# Side-chain choices for a minibinder against an Acaryochloris anti-sigma factor antagonist

Target, the anti-sigma factor antagonist: MSYVVFQPADLIDGISTSELRTEVNDALADGVKTILIDLKDVTFMNSSAIGALVATLKSVRGEGGTLSLCSLSDQVRLIFELTKMDRIFDIYGDCREFMQKNSISAS

Starting binder, 89 residues: SEAERAFLKLFDQLFVYGYRGDVRGFAKATIRDLKLLAAEFGTEEDYDEDLENEEAMRIYAEIAKKFKDLAIKNYSEREMERMAERLGL

This is the structural model for those sequences.
């Protein structure tokens, strides 16, 4: 299974969110269907950052792919749990858990 | 998209209501957010929409406090006021 991992430095401004969306769209254009976004460097998300993730999720699903997140900080996890974003995103503790639960190493 | 713009405004409202300690406003905004998510992404979740339910409002108050702490940590007073003005709050 092919997949791509993105690790943004942050998602708290318009430049970072635009760069992430461009990179994901490029991966989709290359035929990648499995996207993981590693949020370990992201300690806070404002509405712009969350909107960028929502738009990215819609783009990935529109191409028949899957988008997953991992390494949510306590603050980001709180926002996602309150707003039920955990019901629309597949969330893992870290990249290793993502690989294990998606059987990437077993393939 | 229109859903994406509405969603962006929604999180800003949660930070403003949390920052002000407006628990009732926070609860109303949260319920509206969850309905938007259900409509846009097909999520199905029962929400406690009764703002007279004391246990639900206690939970909203706890979460609103966390949003206040996040707002103070991540926004200046001026940024919060500009955000509130942009939202008409």
């Amino acid at each position: 299974m092919s997949y791509v991992v993105f690790q943004p430095a942050d998602l708290i401004d318009g430049i970072s969110t635009s760069e992430l969306r461009t990179e994901v769209n490029d991966a989709l254009a290359d035929g990648v269907k499995t996207i993981l976004i590693d949020l370990k460097d992201v300690t806070f998300m404002n509405s712009s950052a969350i909107g960028a993730l929502v738009a990215t999720l819609k783009s990935v699903r529109g191409e028949g792919g899957t988008l997953s997140l991992c390494s949510l900080s306590d603050q980001v996890r709180l926002i996602f749990e309150l707003t039920k974003m955990d019901r629309i995103f597949d969330i893992y503790g870290d990249c290793r858990e993502f690989m294990q639960k998606n059987s990437i190493s077993a393939s | 998209s229109e859903a994406e713009r509405a969603f962006l405004k929604l999180f800003d409202q949660l930070f403003v209501y949390g920052y002000r300690g407006d628990v009732r406003g926070f609860a109303k905004a949260t319920i509206r957010d969850l309905k938007l998510l259900a409509a846009e992404f097909g999520t199905e979740e029962d929400y406690d929409e009764d703002l007279e339910n004391e246990e639900a409002m206690r939970i909203y108050a706890e979460i609103a406090k966390k949003f206040k702490d996040l707002a103070i940590k991540n926004y200046s007073e001026r940024e919060m006021e500009r955000m509130a003005e942009r939202l008409g709050l």

The site is mostly helical. Target residues I50, V54, L57, L78, I79, L82, M85 and I88 offer nonpolar surface, as does F44 on a loop. Alongside them lie the polar S47 and Q75 and the positively charged R21, K58, K84 and R87. The binder meets this surface with three helices.

All structures and outcomes here are computed predictions, not measurements. Each round edits the parent sequence, meaning the best binder so far, and is judged against it.

1. Would F41Y be a step backward for this binder? F41, on helix 2, nestles among target V54, L57, K58 and I88. Yes, predicted binding worsens sharply, and the edit is dropped. The variant has no reliable modelled placement, so contacts cannot explain the loss, though a hydroxyl may be costly in such nonpolar surroundings.

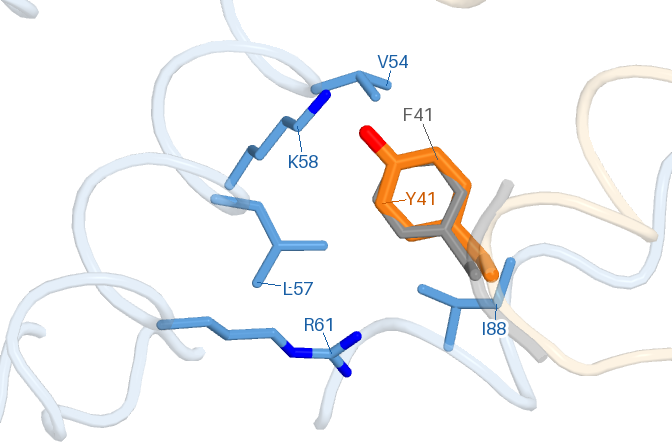
F41Y beside target V54, L57, K58, R61 and I88, with the old side chain gray, the new one orange and target residues blue. Here and below, any dashes link polar atoms that lie close in one sampled model; some don't hold up in repeat predictions, and the text doesn't count them.

2. Is it true that K73S, at a helix 3 lysine that grazes target Q75, would leave binding unaffected? Yes, predicted binding is essentially unaffected, and the parent sequence stands. S73 makes no lasting contact, while binder E4 gains one with target A55. The lysine probably contributes little.

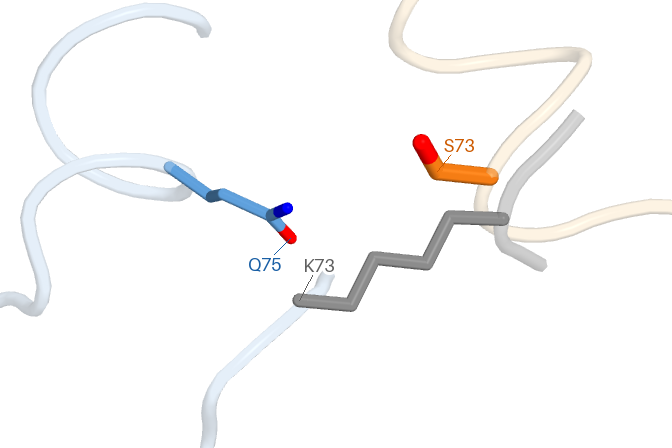
K73S beside target Q75.

3. If the F15I variant were made, would it lose grip on the target? F15, on helix 1, rests against target F44. Yes, its grip is predicted to loosen, so F15 stays. No dependable pose shows why, but a short branched chain may be a poor substitute for contact between two aromatic rings.

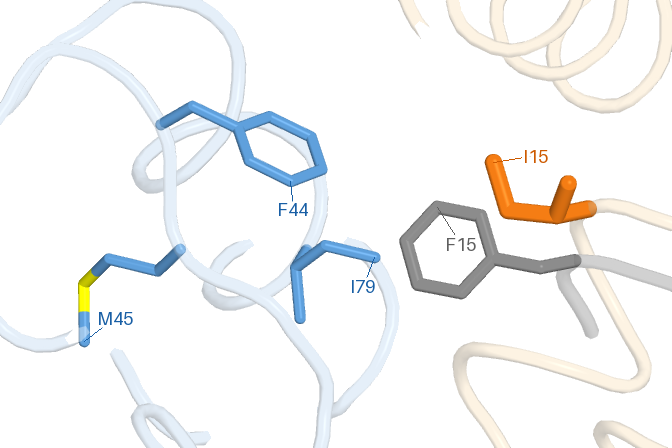
F15I beside target F44, M45 and I79.

4. Would F41W, which enlarges the ring lying among target V54, L57, K58 and I88, be a step backward? Yes, predicted binding worsens, and the edit is set aside. The complex is too uncertain to read contacts from, although tryptophan may simply be too bulky here.

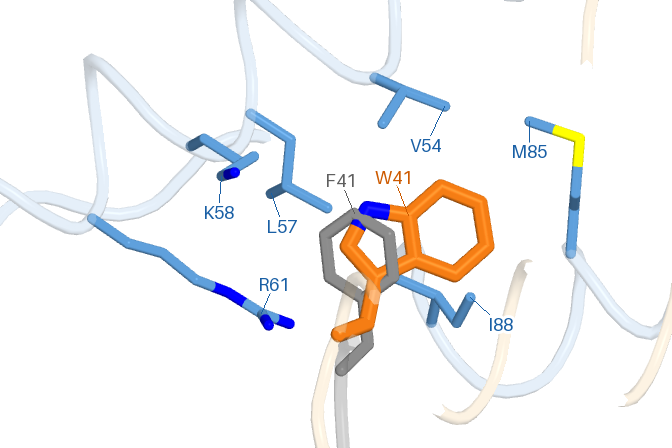
F41W beside target V54, L57, K58, R61, M85 and I88.

5. Is it true that T30Y would leave binding unaffected, given that T30, on helix 2, has no consistent contact with the target? No, predicted binding rises greatly, and T30Y enters the parent sequence. Y30 forms a hydrogen bond to the backbone of target L82, although binder F7 loses touch with target M85. The long, rigid side chain likely carries its hydroxyl across a gap that threonine cannot span.

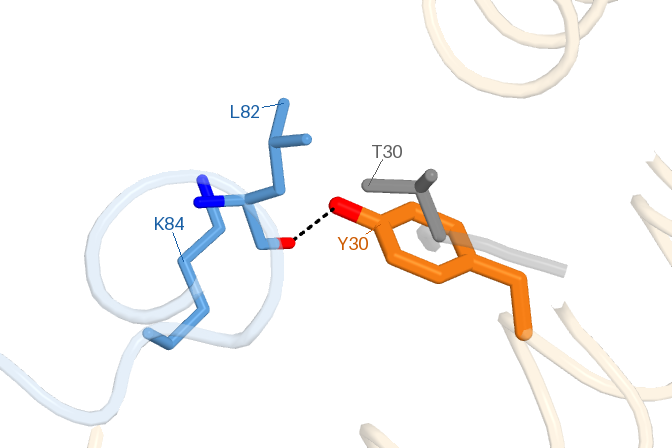
T30Y beside target L82 and K84.

6. If E4D shortened the helix 1 residue that forms a salt bridge with target R21, would the binder lose grip? No, its modelled grip stays about the same, and E4 is retained. D4 keeps the bridge, and binder E40 now also leans on target K58. Charge seems to matter more than length here.

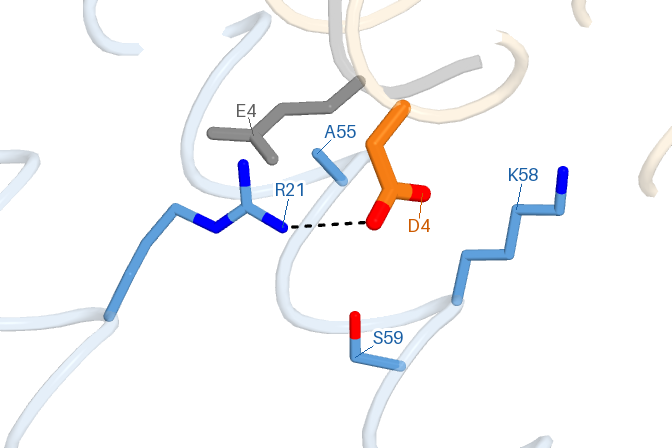
E4D beside target R21, A55, K58 and S59.

7. Would F15E, replacing a ring that now touches target F44 and N46, be a step backward? Yes, computed binding is much worse, and F15 remains. E15 finds no stable partner. Binder L37 also loses target M85, and binder L70 and N74 lose their links to target Q75. A carboxylate probably prefers water to the face of target F44, unsettling the nearby interface.

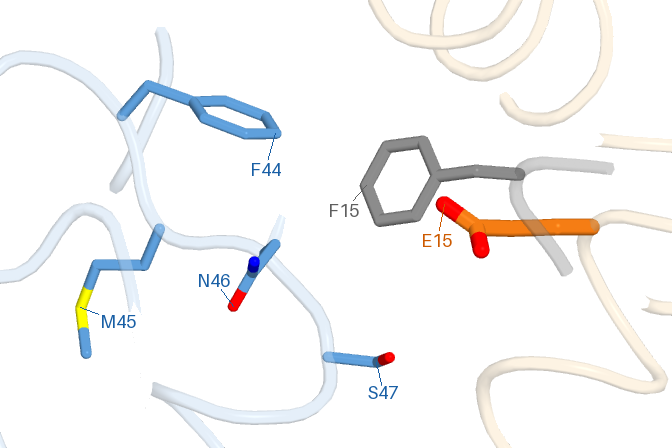
F15E beside target F44, M45, N46 and S47.

8. Is it true that F41D, removing the ring from among target V54, L57, K58 and I88, would make no difference? No, predicted binding drops steeply, and the edit is discarded. The binder shifts, and D41 forms a salt bridge with target R87. Binder E4 trades target R21 for K58, and target M85 meets binder F7 instead of L37. The new charge pairs apparently cannot repay the lost nonpolar packing.

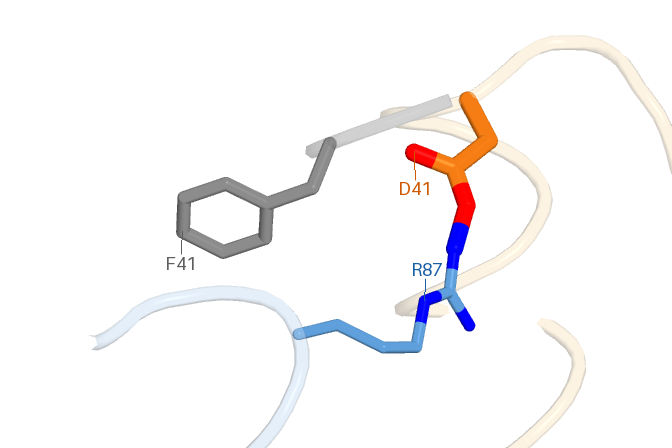
F41D beside target R87, with the old binder laid onto the new pose.

9. If the L8A variant were made, trimming a helix 1 leucine that currently touches target A52, would it lose grip? No, its grip is predicted to tighten, and L8A joins T30Y in the parent sequence. A8 only brushes target S47, S48 and G51. However, binder E4 reaches target A52, binder D12 adds a backbone hydrogen bond with target S47, and binder I63 meets target L82. The smaller side chain may let its neighbours settle closer.

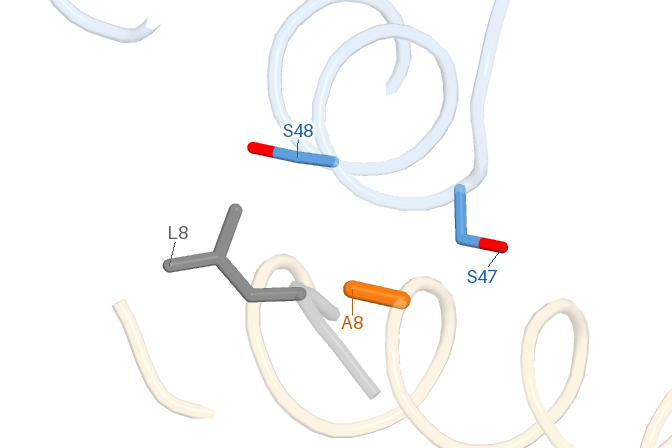
L8A beside target S47 and S48, with the old binder laid onto the new pose.

10. Would A3T, at a helix 1 alanine just within reach of target K58, be a step backward? No, the prediction is more like standing still, so A3 stays. T3 lies against K58 and hydrogen-bonds to it, while binder E4 loses target A55. A bond at the rim may gain little over bonds to water.

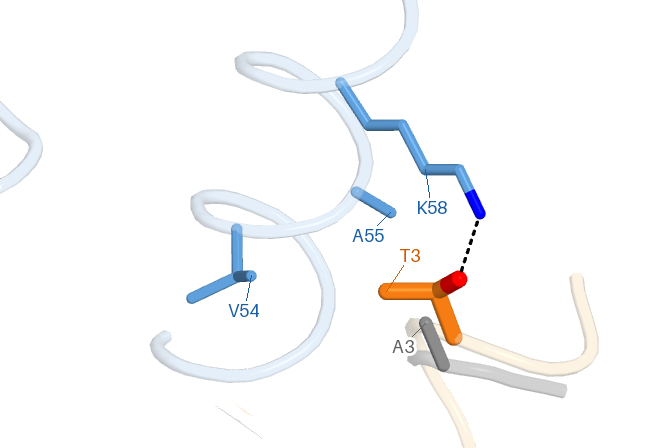
A3T beside target V54, A55 and K58.

11. Is it true that D12N would leave binding unaffected? D12, on helix 1, is hydrogen-bonded to target S47. Yes, computed binding hardly moves, and D12 is kept. N12 preserves the hydrogen bonding and sits against S47, suggesting that this serine needs a polar partner but not a charged one.

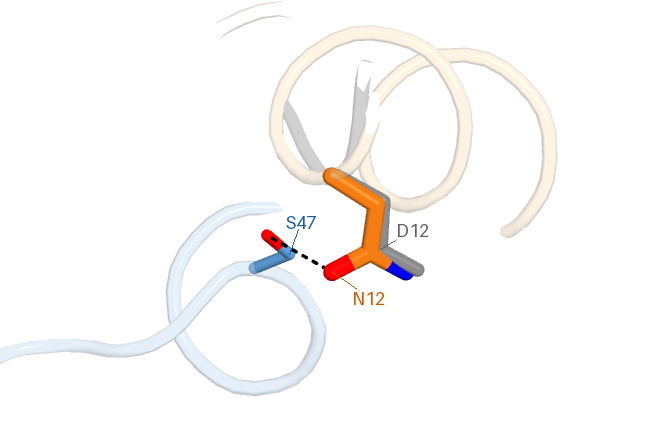
D12N beside target S47.

12. If K66I replaced the helix 3 lysine lying against target L82, would the binder lose grip? No, its expected grip is much the same, and the parent sequence is unchanged. I66 touches both target L78 and L82. The lysine's hydrocarbon stem may already provide enough nonpolar cover.

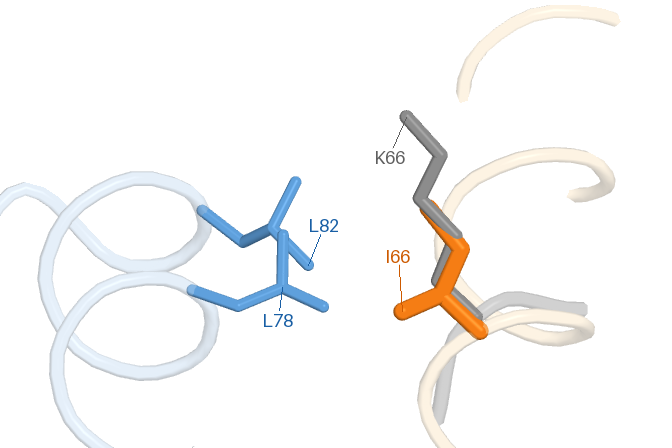
K66I beside target L78 and L82.

13. Would Y75I, at a binder loop residue that meets target F44 and N46, set the design back? No, predicted binding holds about level, and Y75 stays. I75 gives up N46 but still touches F44, so nonpolar contact with that ring may be sufficient.

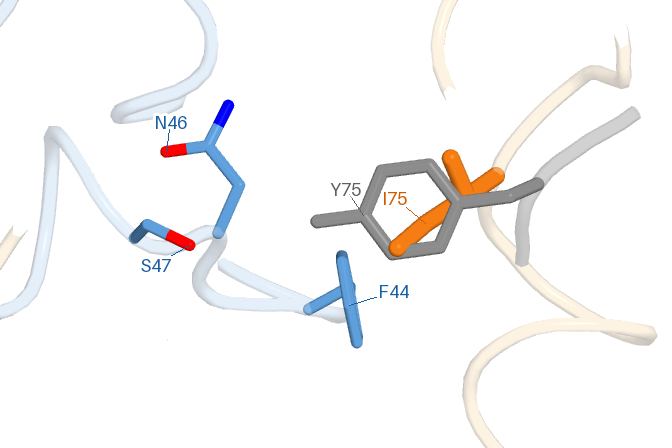
Y75I beside target F44, N46 and S47.

14. Is it true that N74I would leave binding as it is? N74, on helix 3, touches target F44 and hydrogen-bonds to target Q75. No, predicted binding drops, and the edit is not kept. I74 merely skims target Q75 and I79, while binder F15, I63 and L70 lose target F44, L82 and Q75, respectively. The amide probably helps hold this region in position.

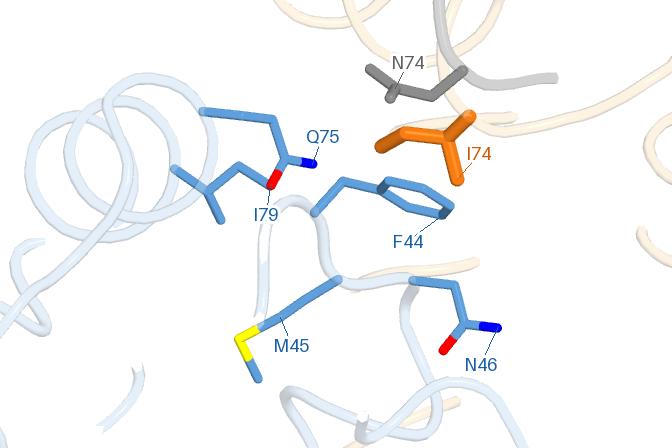
N74I beside target F44, M45, N46, Q75 and I79.

15. If the F7I variant were made, removing a helix 1 ring that rests on target V54, would it lose grip? No, its modelled grip stays about the same, and F7 remains. I7 reaches target I50, G51 and V54, but binder L37 loses target K84 and I88. The gains and losses may cancel.

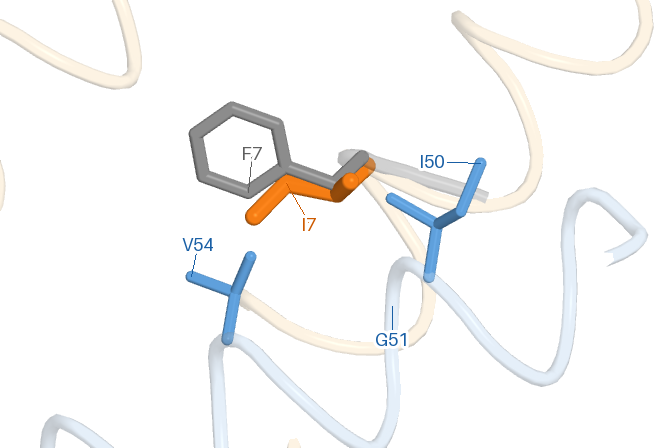
F7I beside target I50, G51 and V54.

16. Would F41Y be a step backward now that the parent sequence carries T30Y+L8A? F41 still contacts target V54, L57, K58 and I88. Yes, predicted binding again worsens greatly, so F41 stays. Y41 retains V54 and I88 but loses L57 and K58, which suggests that the hydroxyl keeps the ring from seating fully.

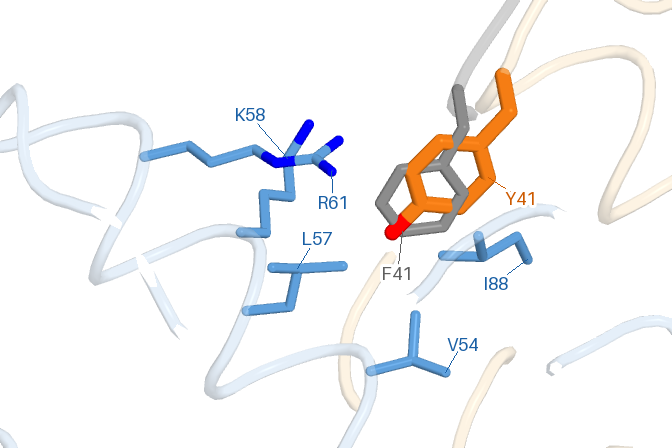
F41Y beside target V54, L57, K58, R61 and I88.

17. Is it true that N74T, a polar replacement for the asparagine that meets target F44 and Q75, would leave binding unaffected? No, predicted binding falls sharply, and N74 is retained. T74 touches target N46 instead. Binder Y75 gains hydrogen bonds to target S47, but binder F15 and Y75 both lose target F44, and binder K73 loses target Q75. Like isoleucine, threonine branches near the backbone and lacks an amide, and either feature could explain the loss.

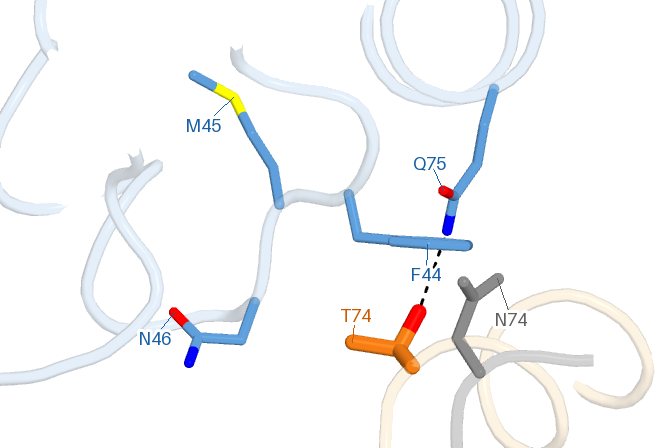
N74T beside target F44, M45, N46 and Q75.

The best design overall carries T30Y+L8A and is predicted to bind far better than the start: SEAERAFAKLFDQLFVYGYRGDVRGFAKAYIRDLKLLAAEFGTEEDYDEDLENEEAMRIYAEIAKKFKDLAIKNYSEREMERMAERLGL

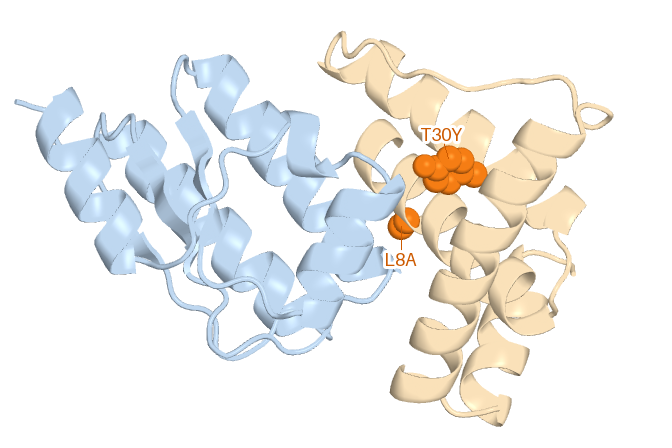
The whole final complex, with the target pale blue, the binder pale orange and the side chains from T30Y+L8A as orange spheres.

For this target, the predictions favor phenylalanine at two binder positions: 41, in the patch formed by target V54, L57, K58 and I88, and 15, against target F44. They also favor asparagine at binder position 74 to span target F44 and Q75, tyrosine at 30 to reach the backbone of target L82, and a small side chain at 8, facing target S47, S48 and G51. Binder F11, L37, F67 and L70 add nonpolar contact, and binder E40 pairs with target K58, though no round tests them.

Binder positions 3, 7, 66, 73 and 75 each tolerate the one alternative tried. Position 4 accepts either acid opposite target R21, and position 12 an acid or an amide opposite target S47. The predictions argue against a hydroxyl, a larger ring or an acid at 41, against losing the ring at 15, and against isoleucine or threonine at 74. A new contact alone does not ensure better predicted binding, so check what each edit does to the rest of the interface.